# Side-chain changes in a minibinder against YajD

The starting design is an 82-residue helical minibinder, modelled against a stretch of helices and loops on the putative HNH nuclease YajD. All structures and binding effects described here are computed by a model rather than measured.

Target sequence: MPKHPCKVSHCKQLVDYSKLYCATHEHIGIKRKQEQADRYNERVRNNEYNKQYTKFYQSSVWKQTRMTKLLAQPLCEECLKHNNVTQGQIVHHIIEIRDDWDKRVDQNNLETICRECHNKHHKRKWRD

Starting binder: MSEEEIHQEAVDYLAKADPEWKPTFEGLEKDKFLKTMFEEMKRHIKVLRHKKMGGYVRAMDKEFEKLYEKVKEYLKEKEKRQ

Structure prediction before any mutation:
């Protein structure tokens, strides 16, 4: 069966193809497996954490909250600051729901905004 | 209904939720304001009418719908005179 060198730099010890490290450096492989498991667990936790927000935005509670805001303020509030009349297309939270979950349905925590103003806000926030 | 009367009703409607905006609404050009509101209300009225029996946004439905019909009739009558 083919063998290859240990993966540690400057280590010339040959190991079976199914192994990455020689016996002297086996602890590096154990550490790397542990690091991979830690990264996987972090991704799973982050996905579970984000699921509650995704679930909220898909909920009937949010759809009713959003429609209530649009019925009360159908115009873009950012454009109103400049005395411009523009249709409101998006409703977003003034305080984001990940920062204050209890205000997720509060009408005073919502702003109606047009797509153009919303896109400008997103570009500044991402800093690209 | 005169332009001034329908404009004031639209301003009063919006000011209930956002009273701090009332001076801004009152200063907007009335024709553009009413036409823009009408187009946005028209987009939402279809959803409201499909969801009437579903129980969404009940209290706002009646007031929104009343204003929508008034603005619609005003704009319709104005266009006939053009």
């Amino acid at each position: 069966m083919p063998k290859h060198p240990c993966k540690v730099s400057h280590c010339k010890q040959l190991v079976d193809y199914s192994k990455l490290y020689c016996a002297t450096h086996e602890h590096i492989g154990i550490k790397r497996k542990q690091e991979q498991a830690d990264r996987y667990n972090e991704r799973v936790r982050n996905n579970e954490y984000n699921k509650q927000y995704t679930k909220f935005y898909q909920s009937s509670v949010w759809k009713q909250t959003r429609m209530t805001k649009l019925l009360a303020q159908p115009l873009c509030e950012e454009c109103l600051k400049h005395n411009n009349v523009t249709q409101g297309q998006i409703v977003h939270h003034i305080i984001e729901i990940r920062d204050d979950w209890d205000k997720r349905v509060d009408q005073n925590n919502l702003e109606t905004i047009c797509r153009e103003c919303h896109n400008k806000h997103h570009k500044r926030k991402w800093r690209d | 209904m005169s332009e001034e009367e329908i404009h004031q009703e639209a301003v009063d409607y919006l000011a209930k939720a956002d009273p701090e905006w009332k001076p801004t609404f009152e200063g907007l050009e009335k024709d553009k304001f009413l036409k823009t509101m009408f187009e946005e209300m028209k987009r939402h009225i279809k959803v409201l009418r499909h969801k009437k029996m579903g129980g969404y946004v009940r209290a706002m439905d009646k007031e929104f719908e009343k204003l929508y019909e008034k603005v619609k009739e005003y704009l319709k009558e104005k266009e006939k005179r053009q």

The interface is largely hydrophobic. The binder's Y13, L48, M60 and F64 gather around the target's helical L71, while its L14, F33 and M37 cover P74 and L75 in the adjoining target loop. On one flank, the binder's second helix lies against target E77, L80 and K81. On the other, its third and fourth helices reach target Q64, M67 and T68. Each candidate below is made from the best design so far, the incumbent, and compared with it.

## 1. T to Y at position 36

The binder's T36, in helix 3, rests against V85 in a target loop. With tyrosine here, the candidate is predicted to bind much more weakly. The model cannot place it reliably, so its contacts are unknown, but a large ring may not fit where compact threonine does.

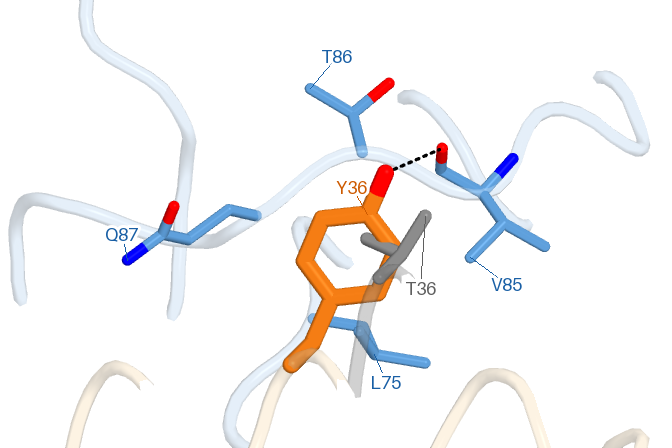
T to Y at position 36, with the old side chain gray, the new one orange and target L75, V85, T86 and Q87 blue. Each close-up shows one of several predicted models, with close polar atoms joined by dashes; some don't hold up in repeat predictions, and the text doesn't count them.

## 2. G to S at position 54

G54 lies in a binder loop and has no consistent contact with the target. Serine is predicted to be helpful, and this candidate becomes the incumbent. S54 makes no lasting contact either, so the contacts do not explain the gain. Serine allows fewer backbone conformations than glycine and may steady the loop.

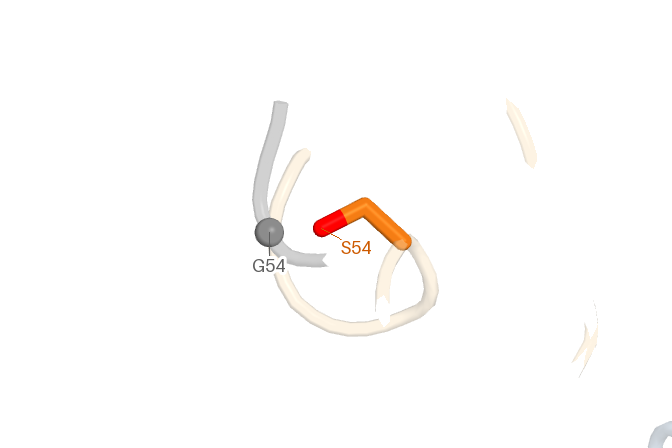
G to S at position 54, with no target residue near enough to draw.

## 3. H to Y at position 44 and V to Y at position 47

In the incumbent, these helix 3 residues meet the target's L70 and M67, respectively. The modelled interface deteriorates sharply with two tyrosines, and no dependable binding arrangement emerges. Two large rings a turn apart may crowd the target helix, although either mutation alone could be responsible.

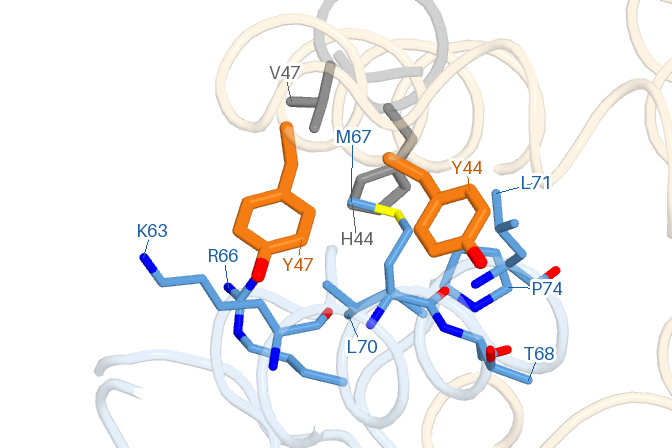
Tyrosines at positions 44 and 47, overlaid on the incumbent's pose near target residues including M67, L70 and L71.

## 4. V to P at position 57

V57, in binder helix 4, only grazes target Q64, M67, T68 and L71. Proline is strongly disfavored by the calculation, which leaves the binder's placement uncertain. Because proline restricts the backbone and lacks an amide hydrogen, a distorted helix seems a likelier cause than the loss of those light contacts.

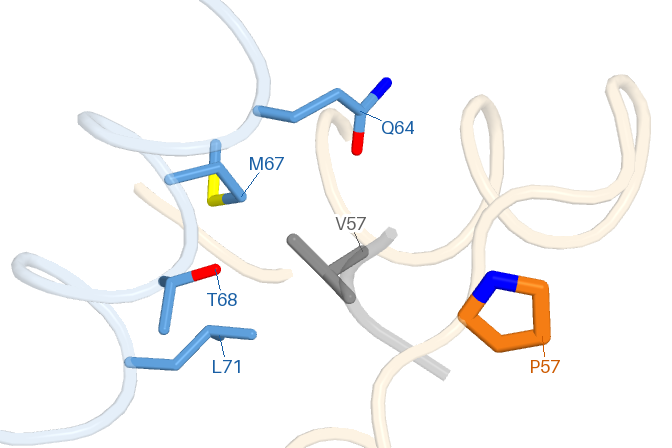
V to P at position 57, overlaid on the incumbent's pose beside target Q64, M67, T68 and L71.

## 5. W to F at position 21 and K to R at position 52

The binder's W21, in helix 2, spans target E77, L80 and K81, while its loop residue K52 brushes target Q64. This candidate is predicted to bind far worse and has no trustworthy docked structure. Phenylalanine offers less surface than tryptophan and no hydrogen-bond donor, which may matter beside charged residues, but its effect cannot be separated from the arginine's.

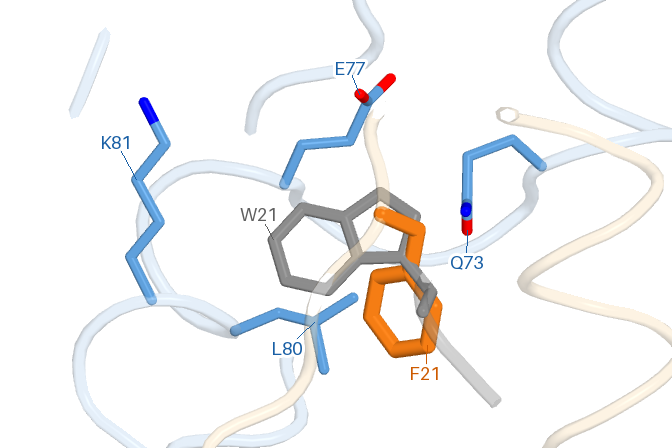
W to F at position 21, with target Q73, E77, L80 and K81.

## 6. L to F at position 28 and R to T at position 43

L28 reaches from a binder loop to target N83 and V85, and R43 in binder helix 3 lightly touches target Q89. Together the mutations are predicted to be very harmful. No clear pose remains to inspect. The rigid ring could fit the target loop poorly, or threonine, which branches close to the backbone, could weaken the binder's helix.

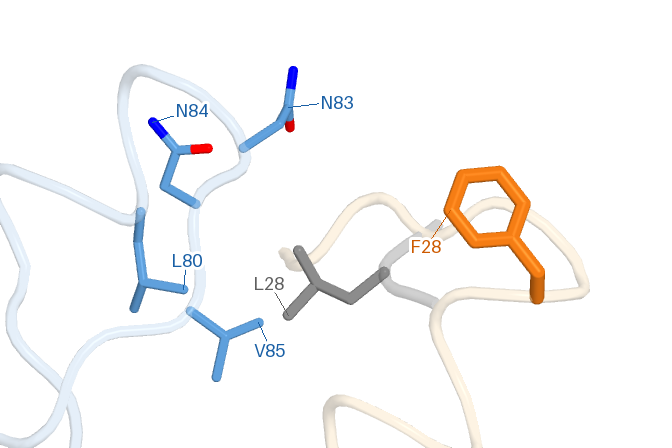
L to F at position 28, superimposed on the incumbent's pose with target L80, N83, N84 and V85.

## 7. L to I at position 14 and F to I at position 64

Binder L14, in helix 1, sits against target P74, and binder F64, in helix 4, against target L71. The calculation heavily disfavors the pair of isoleucines and finds no convincing way to dock the binder. Both sites stay hydrophobic, which suggests that shape matters at one or both.

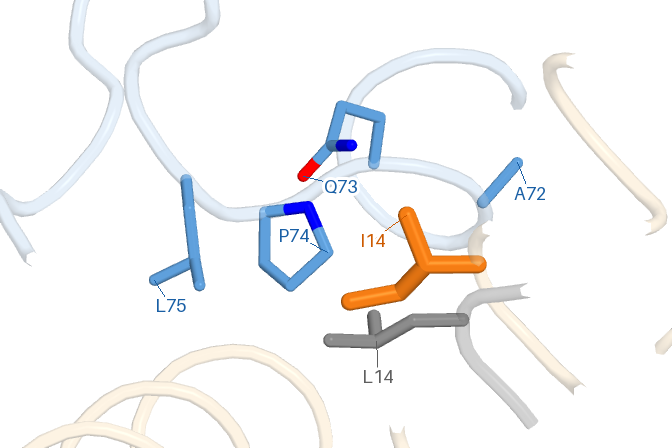
L to I at position 14, with target A72, Q73, P74 and L75.

## 8. A to V at position 17

A17, in binder helix 1, just reaches the target's A72. The valine candidate is predicted to bind much more weakly, and its position on the target is unresolved. Valine branches at its first side-chain carbon, so it may strain the helix or put bulk awkwardly close to the backbone.

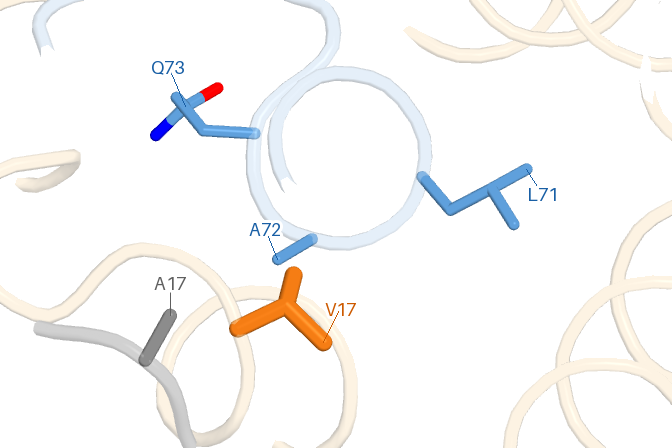
A to V at position 17, laid over the incumbent's pose beside target L71, A72 and Q73.

## 9. E to T at position 40 and Y to E at position 56

The binder's E40, in helix 3, leans on target P74 and Q87, while its Y56, in helix 4, skims target T68. With both replaced, the modelled interface deteriorates badly, leaving no reliable contacts to read. Threonine may suit the helix poorly, or losing the tyrosine ring may loosen the binder's own packing.

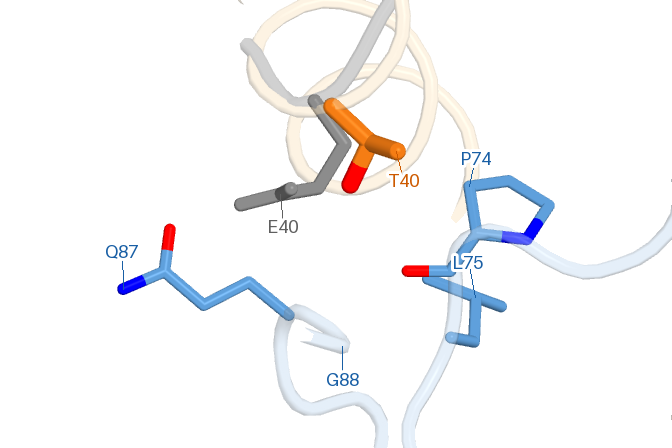
E to T at position 40, overlaid on the incumbent's pose with target P74, L75, Q87 and G88.

## 10. F to D at position 33

F33, in binder helix 3, covers the target's L75. Aspartate is predicted to be severely harmful. The model settles on no firm arrangement, but the chemistry suggests a cause: a broad nonpolar ring gives way to a short, charged group that is costly to bury against leucine.

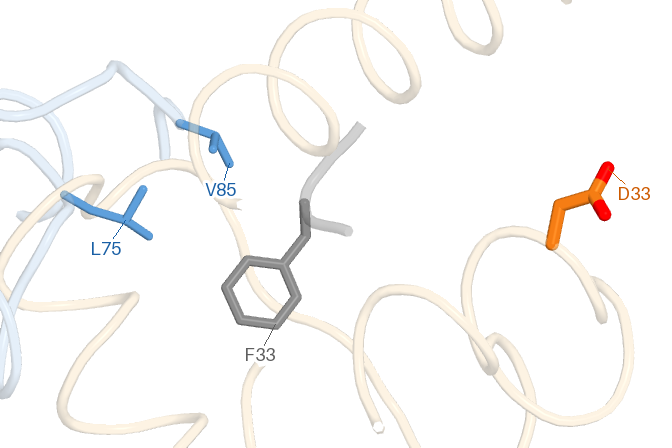
F to D at position 33, superimposed on the incumbent's pose beside target L75 and V85.

## 11. R to H at position 43

This time the binder's R43, with its glancing contact to Q89 on a target strand, changes alone. The candidate is predicted to bind far worse and cannot be placed with confidence. So faint a contact does not explain the loss; arginine may instead support helix 3 better than histidine or threonine does.

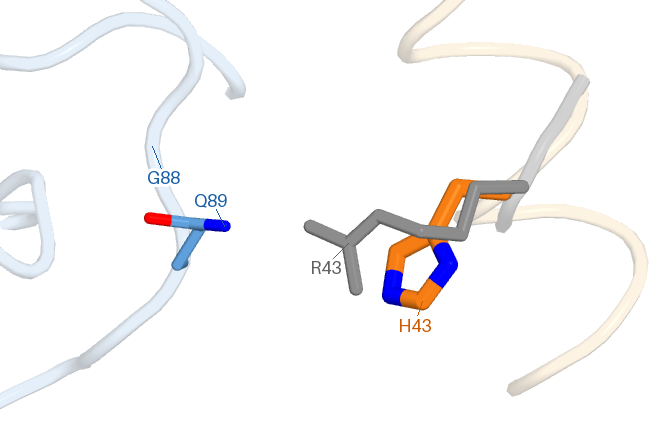
R to H at position 43, laid over the incumbent's pose near target G88 and Q89.

## 12. A to Y at position 17 and E to A at position 40

Binder A17 hardly meets target A72, while binder E40 lies against target P74 and Q87. The double mutant is predicted to bind much more tightly and becomes the incumbent, carrying S54 with it.

Y17 now packs against the target's A72, and A40 retains both of glutamate's partners. Elsewhere, binder S54 gains a hydrogen bond to target Q64. Unlike valine, tyrosine carries its bulk away from the backbone and may fill open space, while alanine favors a helix and removes a charge beside the nonpolar proline. Either mutation, or both, could account for the gain.

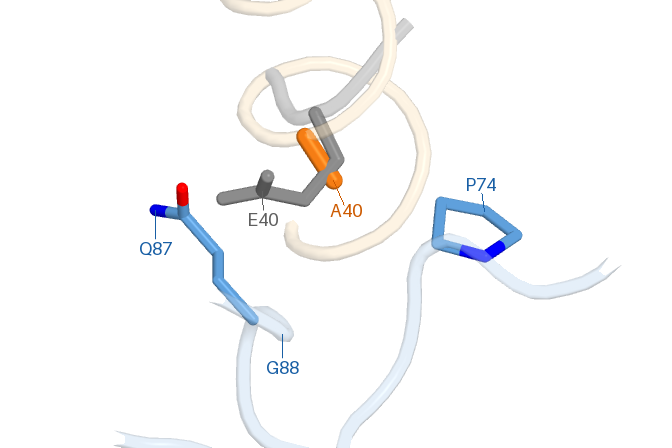
E to A at position 40, with target P74, Q87 and G88.

## 13. A to G at position 40

The methyl group of binder A40 nestles against target P74 and Q87. Without it, the design is predicted to bind more weakly. G40 keeps only a faint touch on target Q87, and binder M37 loses its contact with target P74. Even this small side chain appears to support local packing, and glycine may also loosen the helix.

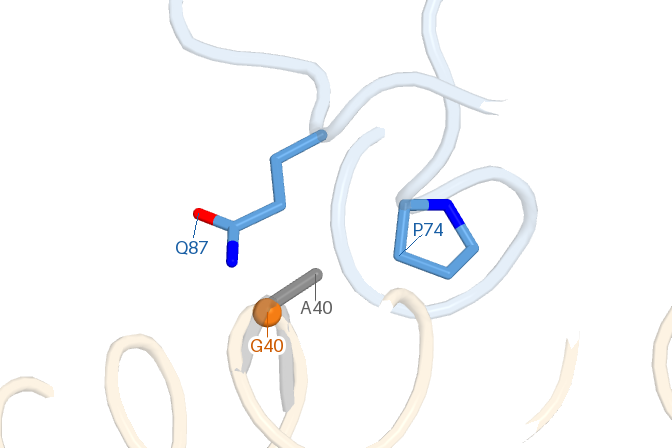
A to G at position 40, with target P74 and Q87.

## 14. F to W at position 25 and A to M at position 40

F25, in binder helix 2, contacts target L80, and binder A40 faces target P74 and Q87. Enlarging both is strongly disfavored by the calculation.

W25 only grazes target Q73, L75 and L80, whereas M40 keeps alanine's partners. The binder's T36, V47 and M53 lose contact with target T86, M67 and Q64, respectively, though its V57 picks up Q64. The added bulk may shift the whole binder, but neither mutation can be singled out.

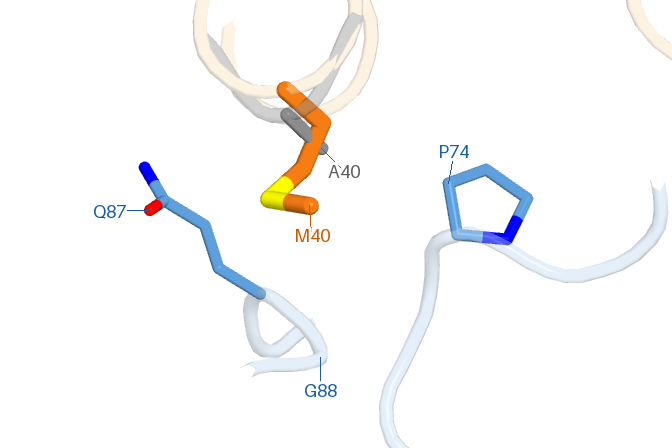
A to M at position 40, with target P74, Q87 and G88.

## 15. K to S at position 32

K32, in binder helix 3, makes marginal contact with target V85. Serine is predicted to be harmless but no real help, so the incumbent stays. S32 has no persistent target contact. Elsewhere, binder K51 replaces V47 against target M67, and binder V57 replaces M53 against target Q64. The lysine at position 32 probably contributes little.

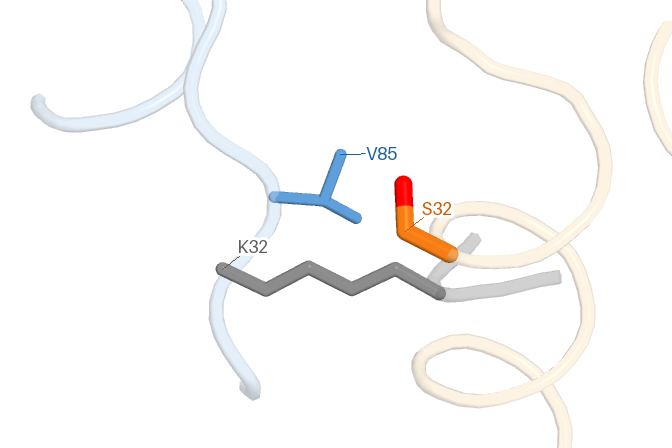
K to S at position 32, with target V85.

## 16. L to Q at position 14

The binder's L14 provides a nonpolar partner for target P74. With glutamine, the modelled interface deteriorates greatly. Q14 merely brushes the target from A72 to L75, and binder F25 comes away from target L80. A new salt bridge between binder D18 and target K69 does not compensate. A polar amide is probably a poor substitute for leucine against the proline ring.

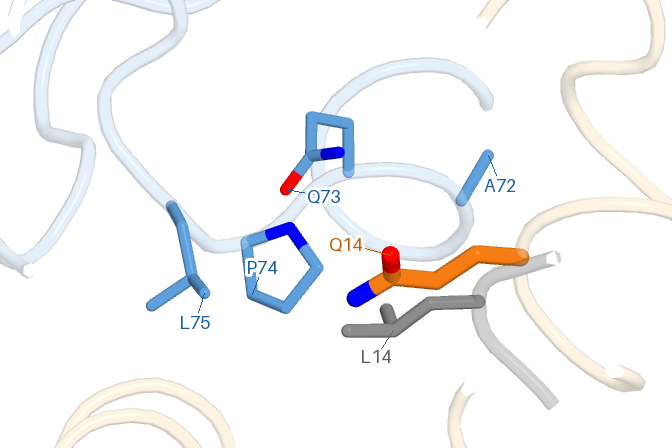
L to Q at position 14, with target A72, Q73, P74 and L75.

## 17. V to M at position 47

V47, in binder helix 3, rests on target M67. The methionine candidate is predicted to bind about as well, and it is not carried forward. M47 lightly touches target R66. Binder M53 loses target Q64 and M67, while binder F64 gains target P74. These shifts may offset each other, and methionine's flexibility may make it easy to accommodate.

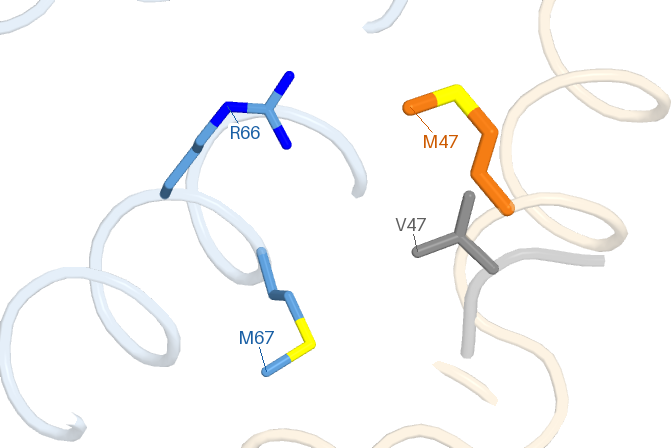
V to M at position 47, with target R66 and M67.

## 18. W to Y at position 21

The binder's W21 lies across target E77, L80 and K81. The calculation neither favors nor disfavors tyrosine, so tryptophan stays. Y21 packs against target E77 and L80 and forms a hydrogen bond to E77, which may balance its lost contact with K81. Binder L28 also gains target N84. Phenylalanine cannot make that hydrogen bond, a possible difference from candidate 5, although that design differs elsewhere too.

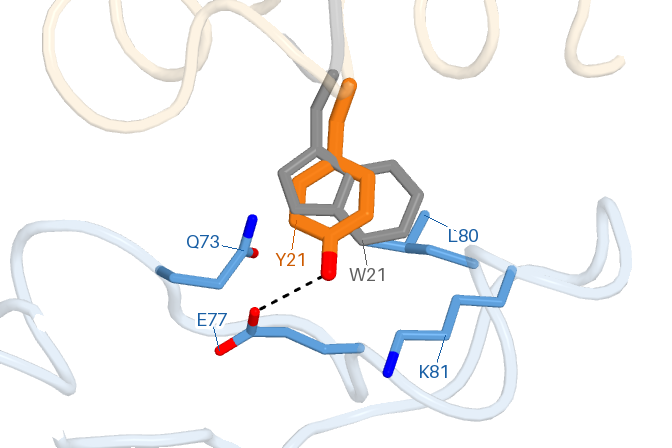
W to Y at position 21, with target Q73, E77, L80 and K81.

## What this target wants from a binder

The best design is candidate 12, which combines G to S at position 54, A to Y at position 17 and E to A at position 40. It is predicted to bind far better than the start, with a confidently modelled interface.

Final binder: MSEEEIHQEAVDYLAKYDPEWKPTFEGLEKDKFLKTMFEAMKRHIKVLRHKKMSGYVRAMDKEFEKLYEKVKEYLKEKEKRQ

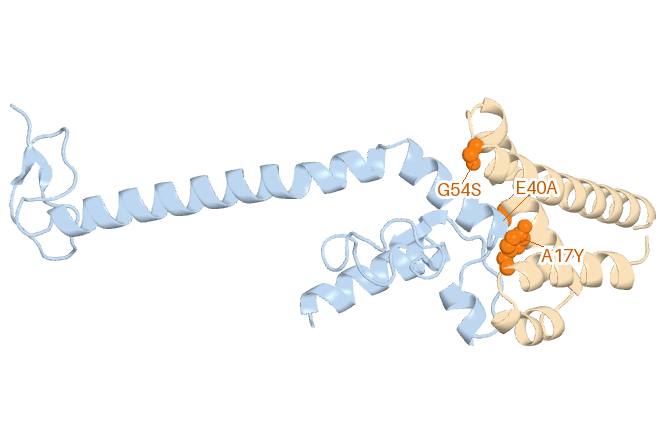
The final complex, with the target pale blue, the binder pale orange and side chains that differ from the start as orange spheres.

The predictions favor a closely fitted hydrophobic surface over the target's L71, A72, P74 and L75. The clearest evidence is for leucine at binder position 14 and phenylalanine at 33, where single polar replacements are strongly disfavored. The binder's Y13, M37, L48, M60 and F64 complete this surface, with Y13 also hydrogen bonding to the backbone of target L71, though none is tested alone.

Around that center, the calculation prefers tyrosine at binder position 17 paired with alanine at 40, compact threonine at 36, arginine at 43 and serine at 54. Position 21 accepts tryptophan or tyrosine, both aromatics with a hydrogen-bond donor, against target E77 and L80. Serine at binder position 32 and methionine at 47 are tolerated.

The predictions argue against proline at 57, glycine at 40, valine at 17 and histidine at 43, all within binder helices, and against a bulky tyrosine at 36. Several of these positions start with only a light touch on the target, so a favored side chain probably has to suit the binder's own fold as well as the surface it faces.